User: How does this 88-residue minibinder sit on its target, ribosome-binding factor A from an unclassified Lentisphaerota bacterium?

Target sequence: MPAPDRMVRVNEILKREIADLLEKEKLMDGEYLVSVTGVSTSPNLRNAFVGISVLGGNEQIERDILRSLYKRRKELQRIIAHDLKLKYTPVLHFKTDRNIEAGDKVLQILKGLENDETHDS

Starting binder: NPLSEFYNDPEMARRAARFLVRNAAESGSPMSIRNAYRKIRRFAKKANRENLRAYIDALEELLRSSDPDVRYIASRLLEIVREELRRQ

This is the structural model for those sequences.
């Protein structure tokens, strides 16, 4: 199969497993709603870029949440590699919408689809 | 806790309901769906009647979504919030 189909499947699996792991570890159980908005992995699977969205947070709260994720990054990476039986342990790079213009665009597209359902101004 | 006030505001309640449904539907995993149920139940138990109605309003709008995963998740969260409203 061409590499793009494999990468789409890998990204979907990692998005789900990373989100589930963060929930299991209670890293998303605070007063704020946090979600994994997307995962993009390098073709060699050594790096994973994990988009994080925070509802109701400000820039300081987002930084605090990112700091807590990075504090546990190596532990989370080990668990993911073990659970998914990955040949290499990927390095997780956590980013928020504020840190990535592309992530913001993806969220705007998804929000537009919801607006067709809930908000039509 | 000043942070919890964001989830007790009716506008924030509507946003939270939409956020929970979208994330669960996009993930599709049983764990993500169960966690959305747990979170909405937790927020509903702390919510006043105005915020419970705001949750219901947002979830009912999502029942009209073209995405069947969104409709399914919204219907399940709606049952939870309605149950909490009846308890109060």
């Amino acid at each position: 199969m061409p590499a793009p189909d494999r990468m789409v499947r890998v990204n979907e699996i990692l998005k789900r497993e990373i989100a589930d792991l963060l929930e299991k570890e209670k890293l998303m159980d605070g007063e704020y709603l946090v979600s994994v908005t997307g995962v993009s992995t390098s073709p060699n699977l050594r790096n994973a870029f994990v988009g994080i969205s925070v509802l109701g947070g400000n820039e300081q709260i987002e930084r605090d949440i990112l700091r807590s994720l990075y504090k546990r990054r190596k532990e989370l990476q080990r668990i993911i590699a073990h659970d998914l039986k990955l040949k290499y342990t990927p390095v997780l790079h956590f980013k928020t919408d504020r840190n990535i213009e592309a992530g913001d665009k993806v969220l705007q597209i998804l929000k537009g689809l919801e607006n067709d359902e809930t908000h039509d101004s | 806790n000043p942070l919890s006030e964001f989830y007790n505001d009716p506008e924030m309640a509507r946003r939270a309901a939409r956020f929970l449904v979208r994330n669960a539907a996009e993930s599709g995993s049983p764990m993500s769906i169960r966690n959305a149920y747990r979170k909405i139940r937790r927020f509903a138990k702390k919510a006043n009647r105005e915020n419970l109605r705001a949750y219901i309003d947002a979830l009912e709008e999502l029942l009209r979504s073209s995405d069947p995963d969104v409709r399914y998740i919204a219907s399940r969260l709606l049952e939870i919030v309605r149950e909490e409203l009846r308890r109060q």

Reply: Every structure and binding effect here is a computed prediction, plausible but unmeasured. The binder's first helix lays Phe19 across the target's strand residues Leu33, Val34, Ser35, Ser53 and Leu55. Its second helix pairs Arg38 and Lys39 with the target's Glu23, while binder Ser29, between the helices, hydrogen-bonds to target Asp20.

User: What does the first trial, S66R, do?

Reply: This replacement is predicted to be tolerated. Neither serine nor arginine at this binder loop position keeps hold of the target. Binder Lys46 gains a salt bridge to target Glu31, but the starting design remains the running best.

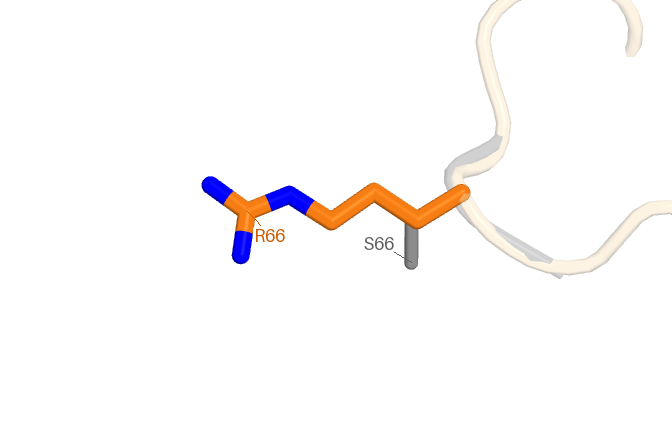
S66R has no target residue near enough to draw; close-ups show old side chains gray, new ones orange and target residues blue. Here and below, any dashes link polar atoms that lie close in one sampled model; only those that persist from model to model count as bonds in the text.

User: And S4F+R15H+F43L?

Reply: The combination is predicted to be damaging. Binder Ser4 only grazes target Glu31, while the binder's Arg15 and Phe43 rest against the target's Leu55 and Leu33, respectively. The variant has no reliable placement, so its contacts cannot tell us which replacement matters.

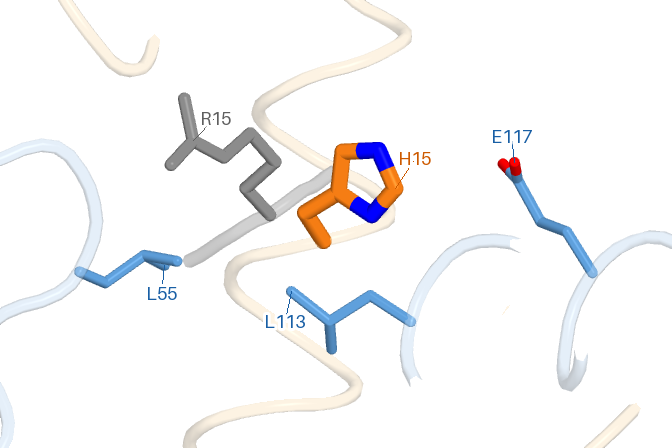
R15H is shown with target Leu55, Leu113 and Glu117.

User: How about L3F+F19I+S29E?

Reply: These too are predicted to be damaging, and the docking becomes uncertain. Isoleucine may cover the target's strands less well than the ring of binder Phe19, and glutamate could repel target Asp20. Binder Leu3, beside target Glu31, also changes, so the cause stays open.

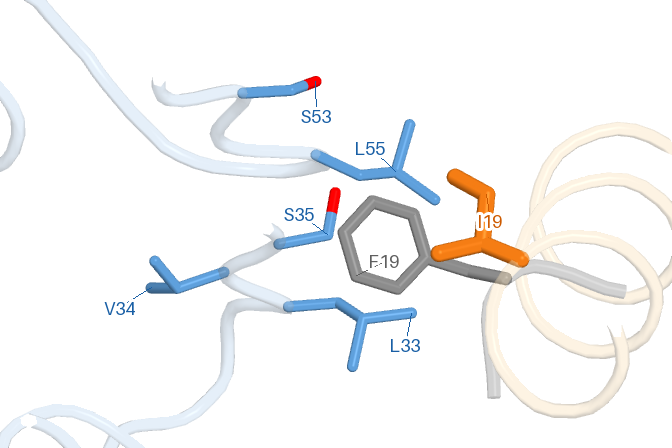
F19I appears with target Leu33, Val34, Ser35, Ser53 and Leu55.

User: What happens with S27I?

Reply: It is predicted to be strongly advantageous and becomes the running best. At the end of the binder's first helix, Ser27 merely brushes target Arg16, whereas isoleucine nestles against the target's Lys15, Arg16 and Ala19. Lysine and arginine have long hydrocarbon stems, which probably join the alanine to offer a nonpolar patch.

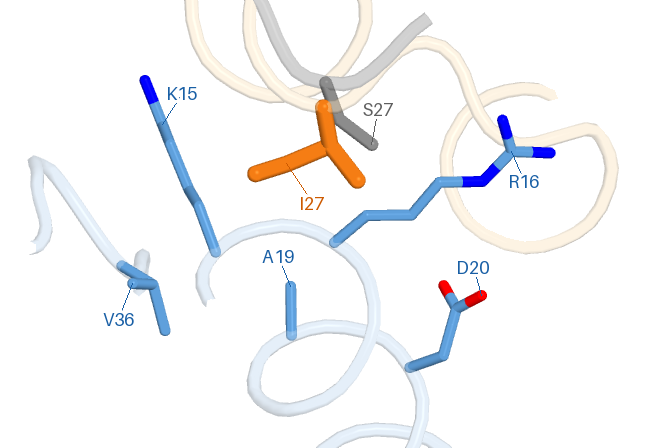
S27I is shown among target Lys15, Arg16, Ala19, Asp20 and Val36.

User: What about F6W+A16L+P30Q on top of that?

Reply: The trio is predicted to be severely damaging. Binder Phe6 lies against the target's Leu33 and Leu55, which binder Ala16 just reaches, and binder Pro30 skims target Arg16. Larger side chains might crowd these spots, but the variant has no dependable pose to confirm it.

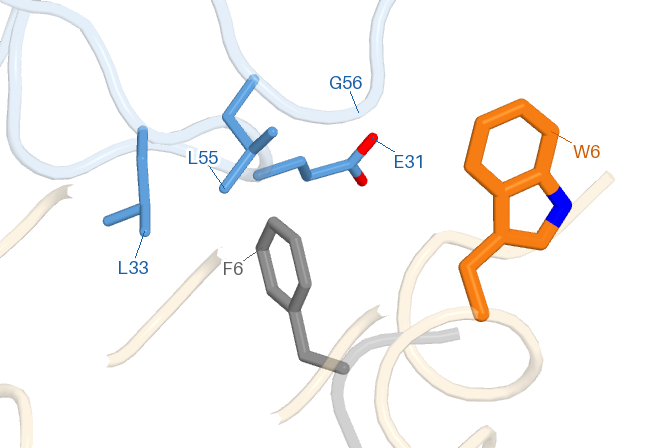
F6W, overlaid on the earlier pose, appears with target Glu31, Leu33, Leu55 and Gly56.

User: And F43D alone?

Reply: By itself it is predicted to be highly damaging. Phe43, in the binder's second helix, covers target Leu33, and with aspartate no convincing complex emerges. A short, charged side chain is presumably a poor partner for leucine.

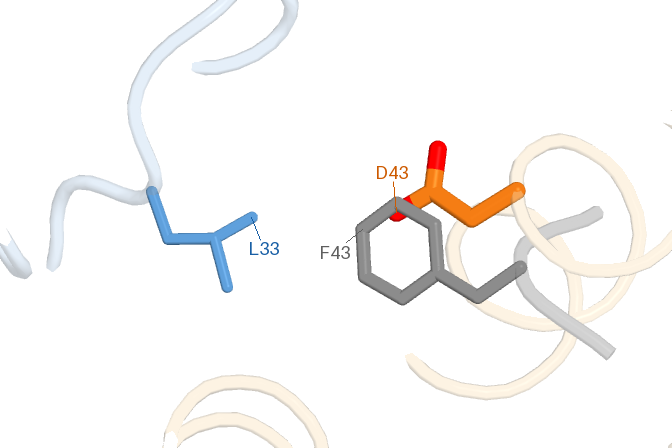
F43D is shown beside target Leu33.

User: How does E26S+M31I fare?

Reply: The pair is predicted to be advantageous and becomes the running best. Binder Ser26 trades glutamate's salt bridge with target Lys15 for a hydrogen bond, while binder Ile31 meets the target's Asp20, Glu23 and Lys24 as methionine does. Elsewhere, binder Lys46 pairs with target Glu31 and binder Pro2 leaves target Tyr32. These shifts do not clearly explain the gain.

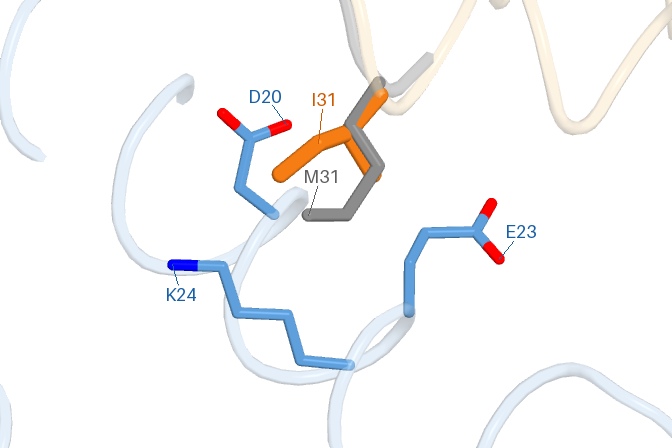
M31I appears with target Asp20, Glu23 and Lys24.

User: What does N23D bring?

Reply: It is predicted to be tolerated, leaving the running best unchanged. Like asparagine, aspartate in the binder's first helix touches target Ser35, and it adds a hydrogen bond. The cost of stripping water from a charged group may offset that bond.

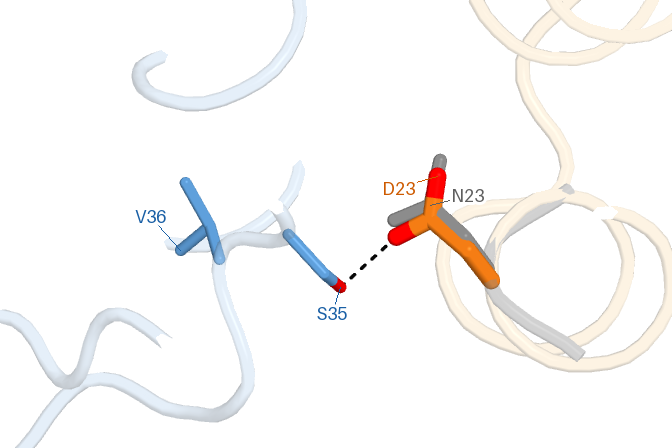
N23D is shown with target Ser35 and Val36.

User: What comes of F19V+L20V+S29A?

Reply: The set is predicted to be very damaging, with no trustworthy binding arrangement. Binder Phe19 spans the target's strands, binder Leu20 leans on target Leu33, and binder Ser29 bonds to target Asp20. Valines are smaller and less suited to a helix, and alanine lacks serine's hydroxyl, so any of the three could contribute.

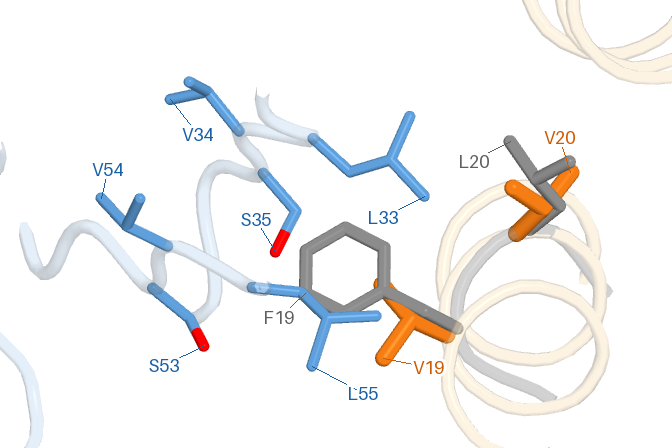
F19V and L20V, overlaid on the earlier pose, appear with target Leu33, Val34, Ser35, Ser53, Val54 and Leu55.

User: And N23D+N35G+K39Q?

Reply: Together they are predicted to be advantageous, giving a new running best. Binder Asp23 again bonds to target Ser35, and binder Gly35 gives up asparagine's hydrogen bond to target Glu23. Binder Gln39 drops lysine's salt bridge to that glutamate, instead bonding to target Asp29 and touching target Leu33.

The binder's Ser32, Arg38 and Arg42 also gain polar links to the target's Asp20, Glu23 and Asp29 backbone, respectively. Since N23D alone changes little, the benefit probably requires at least one of the other replacements.

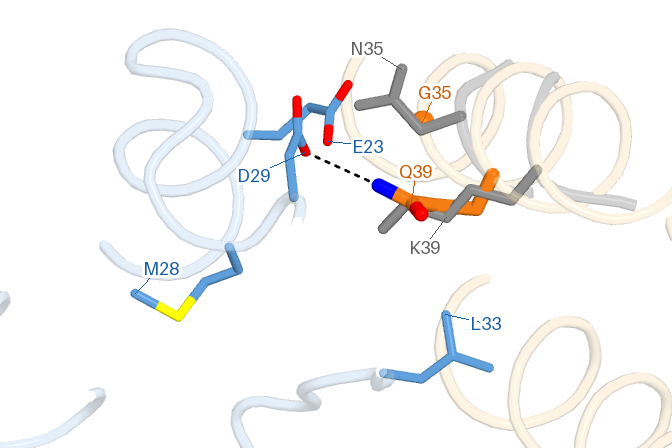
K39Q and N35G are shown with target Glu23, Met28, Asp29 and Leu33.

User: What of Y7W+D23N+R42G?

Reply: This trial is predicted to be markedly damaging. Binder Trp7 keeps a hydrogen bond to target Glu31, through the backbone, and also reaches target Leu33. However, binder Asn23 loses the bond to target Ser35, and binder Gly42 cannot supply arginine's bonds to the backbone of target Asp29 and Gly30. Binder Gln39 loses its contacts too. Weakening the hold on that target loop may outweigh anything tryptophan adds.

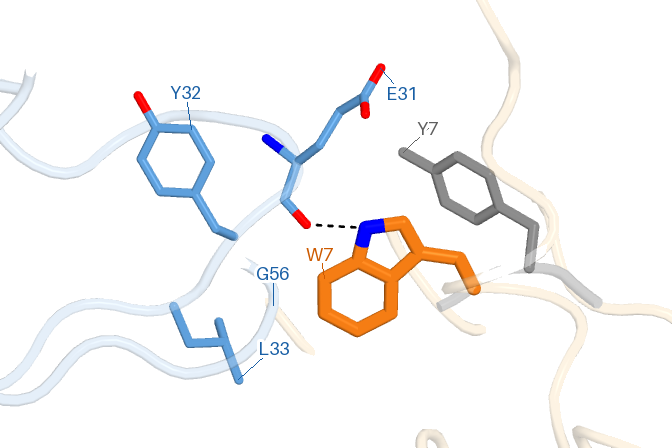
Y7W appears with target Glu31, Tyr32, Leu33 and Gly56.

User: How does M12H+S29R turn out?

Reply: Both together are predicted to be severely damaging, and the binder's placement is unresolved. Histidine is more polar than binder Met12, which rests on target Leu55. Binder Ser29 fits against target Arg16 while bonding to target Asp20, and an arginine there might be too bulky or be repelled by Arg16.

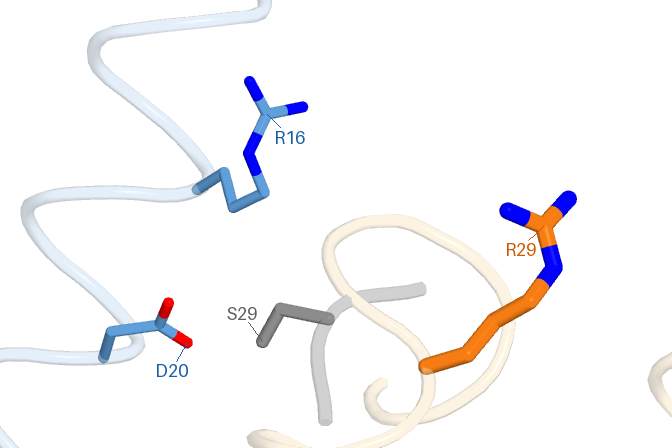
S29R, overlaid on the earlier pose, is shown with target Arg16 and Asp20.

User: And L20R?

Reply: This single replacement is predicted to be highly damaging. Binder Arg20 abandons leucine's contact with target Leu33 for a salt bridge to target Glu23. The binder shifts, and its Tyr7, Ser32 and Gln39 lose their hydrogen bonds to the target. One new charge pair apparently cannot make up for losing a nonpolar contact that helps seat the binder.

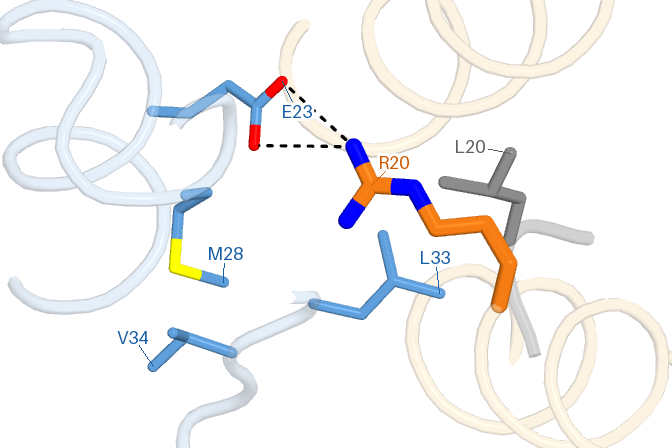
L20R appears with target Glu23, Met28, Leu33 and Val34.

User: What does R38K+R42Q+F43Y do?

Reply: The three are predicted to be very damaging and yield no credible pose. Binder Arg38 bridges the target's Glu23 and Asp29, binder Arg42 holds the target's loop backbone, and binder Phe43 lies on target Glu31 and Leu33. Lysine and glutamine may not reproduce arginine's reach and multiple bonds, and tyrosine's hydroxyl may fit poorly, but their effects cannot be separated.

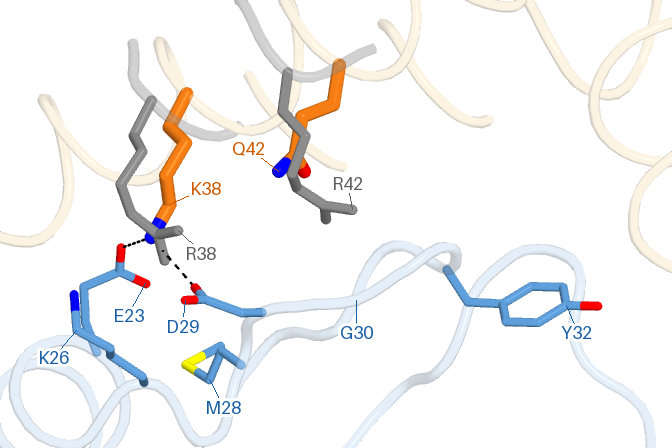
R42Q and R38K are shown with target Glu23, Lys26, Met28, Asp29, Gly30 and Tyr32.

User: How about F6Y+M12F+R42F?

Reply: Here the effect is predicted to be strongly damaging. Binder Phe6 touches the target's Glu31, Tyr32, Leu33, Leu55 and Gly56, whereas tyrosine only grazes Gly56. Binder Phe42 rests on target Gly30 without arginine's hydrogen bonds, and the binder's Tyr7 and Gln39 lose bonds as well. Binder Phe12 adds target Leu33 to methionine's contact with Leu55, and the binder's first two residues gain contacts, but these seem insufficient compensation.

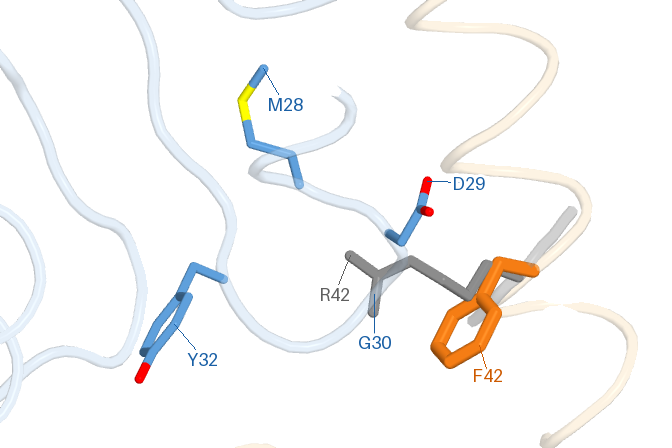
R42F appears with target Met28, Asp29, Gly30 and Tyr32.

User: What happens with I31N+F43M?

Reply: The pair is predicted to be heavily damaging. Binder Asn31 retains target Asp20 but loses isoleucine's contacts with target Glu23 and Lys24. Binder Met43 keeps target Leu33 but not Glu31, and the binder's Tyr7 and Ser32 lose hydrogen bonds. Both replacements appear to cover less of the target.

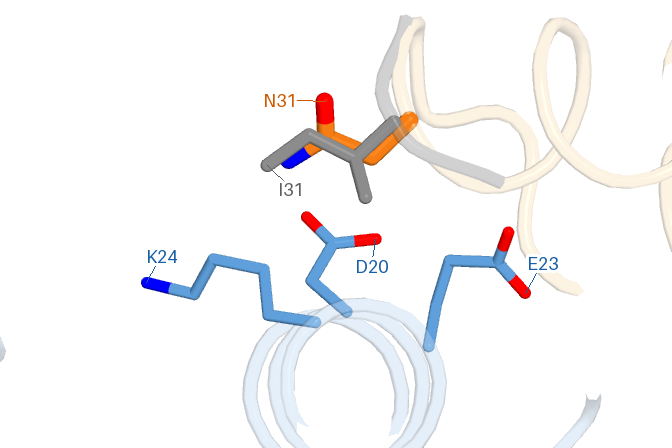
I31N is shown with target Asp20, Glu23 and Lys24.

User: And S29T+I31R+V70I?

Reply: These are predicted to be tolerated, so the running best stands. Binder Thr29 preserves serine's hydrogen bond to target Asp20, although binder Ser32 loses its own. Binder Arg31 touches the same target residues as isoleucine, presumably using its long stem. Binder position 70 makes no lasting target contact with either side chain.

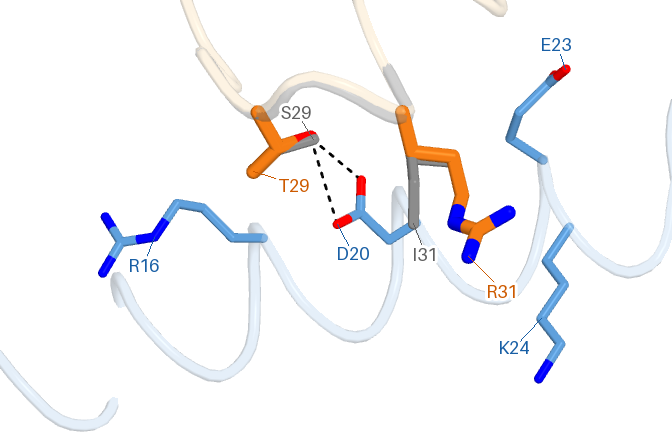
I31R and S29T appear with target Arg16, Asp20, Glu23 and Lys24.

User: What about S32D?

Reply: It is predicted to be severely damaging. Binder Ser32 hydrogen-bonds to target Asp20, whereas aspartate just brushes target Lys15, suggesting that the two acids repel. The binder moves, and although its Gln39 finds the backbone of target Val34, its Ile27 leaves target Lys15 and Arg16, and its Tyr7 loses the bond to target Glu31.

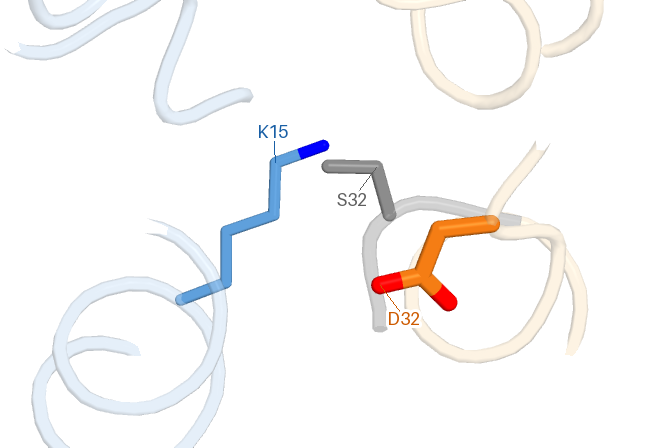
S32D is shown near target Lys15, with the old binder overlaid on the new pose.

User: What does F43N do?

Reply: Asparagine here is predicted to be highly damaging. It scarcely reaches target Leu33 and loses phenylalanine's contact with target Glu31. Binder Leu3 gains contacts, but the binder's Tyr7, Gln39 and Arg42 each lose one. Since neutral asparagine fares badly just as aspartate does, the missing nonpolar bulk probably matters even without a charge.

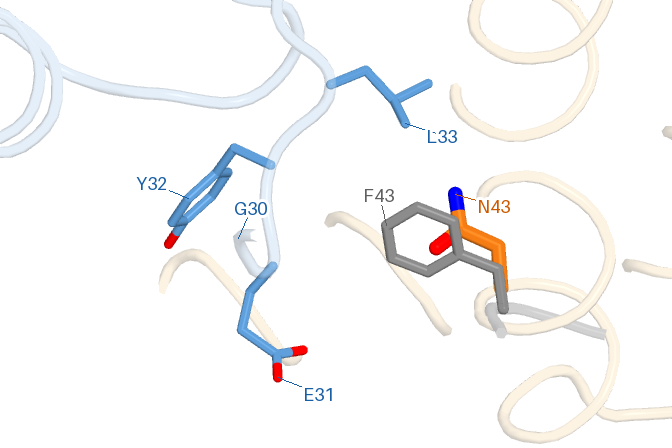
F43N appears with target Gly30, Glu31, Tyr32 and Leu33.

User: Which design comes out best overall?

Reply: The one carrying S27I, E26S+M31I and N23D+N35G+K39Q. It is predicted to bind far better than the starting design, with a confidently modelled interface.

Final binder: NPLSEFYNDPEMARRAARFLVRDAASIGSPISIRGAYRQIRRFAKKANRENLRAYIDALEELLRSSDPDVRYIASRLLEIVREELRRQ

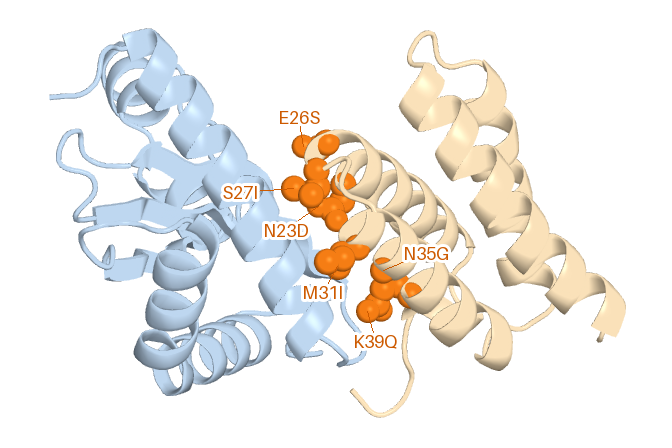
The final complex shows the target in pale blue, the binder in pale orange and the changed side chains as orange spheres.

User: So what does this target want from a binder?

Reply: The predictions favor nonpolar cover over the target's Leu33 and Leu55, supplied by the binder's Phe6, Met12, Phe19, Leu20 and Phe43. They also favor isoleucine at binder position 27, against the target's Lys15, Arg16 and Ala19. Binder position 31 seems to need enough hydrocarbon to span target Asp20, Glu23 and Lys24.

Around these contacts, the favored designs place small hydroxyl side chains at binder positions 29 and 32 near target Asp20. The binder's Arg38, Gln39 and Arg42 hold target Glu23 and the loop around Asp29, though their support comes from combined replacements.

Single replacements give the clearest warnings: avoid arginine at binder position 20, aspartate at 32, and small polar side chains at 43. An added salt bridge or hydrogen bond does not by itself ensure better predicted binding.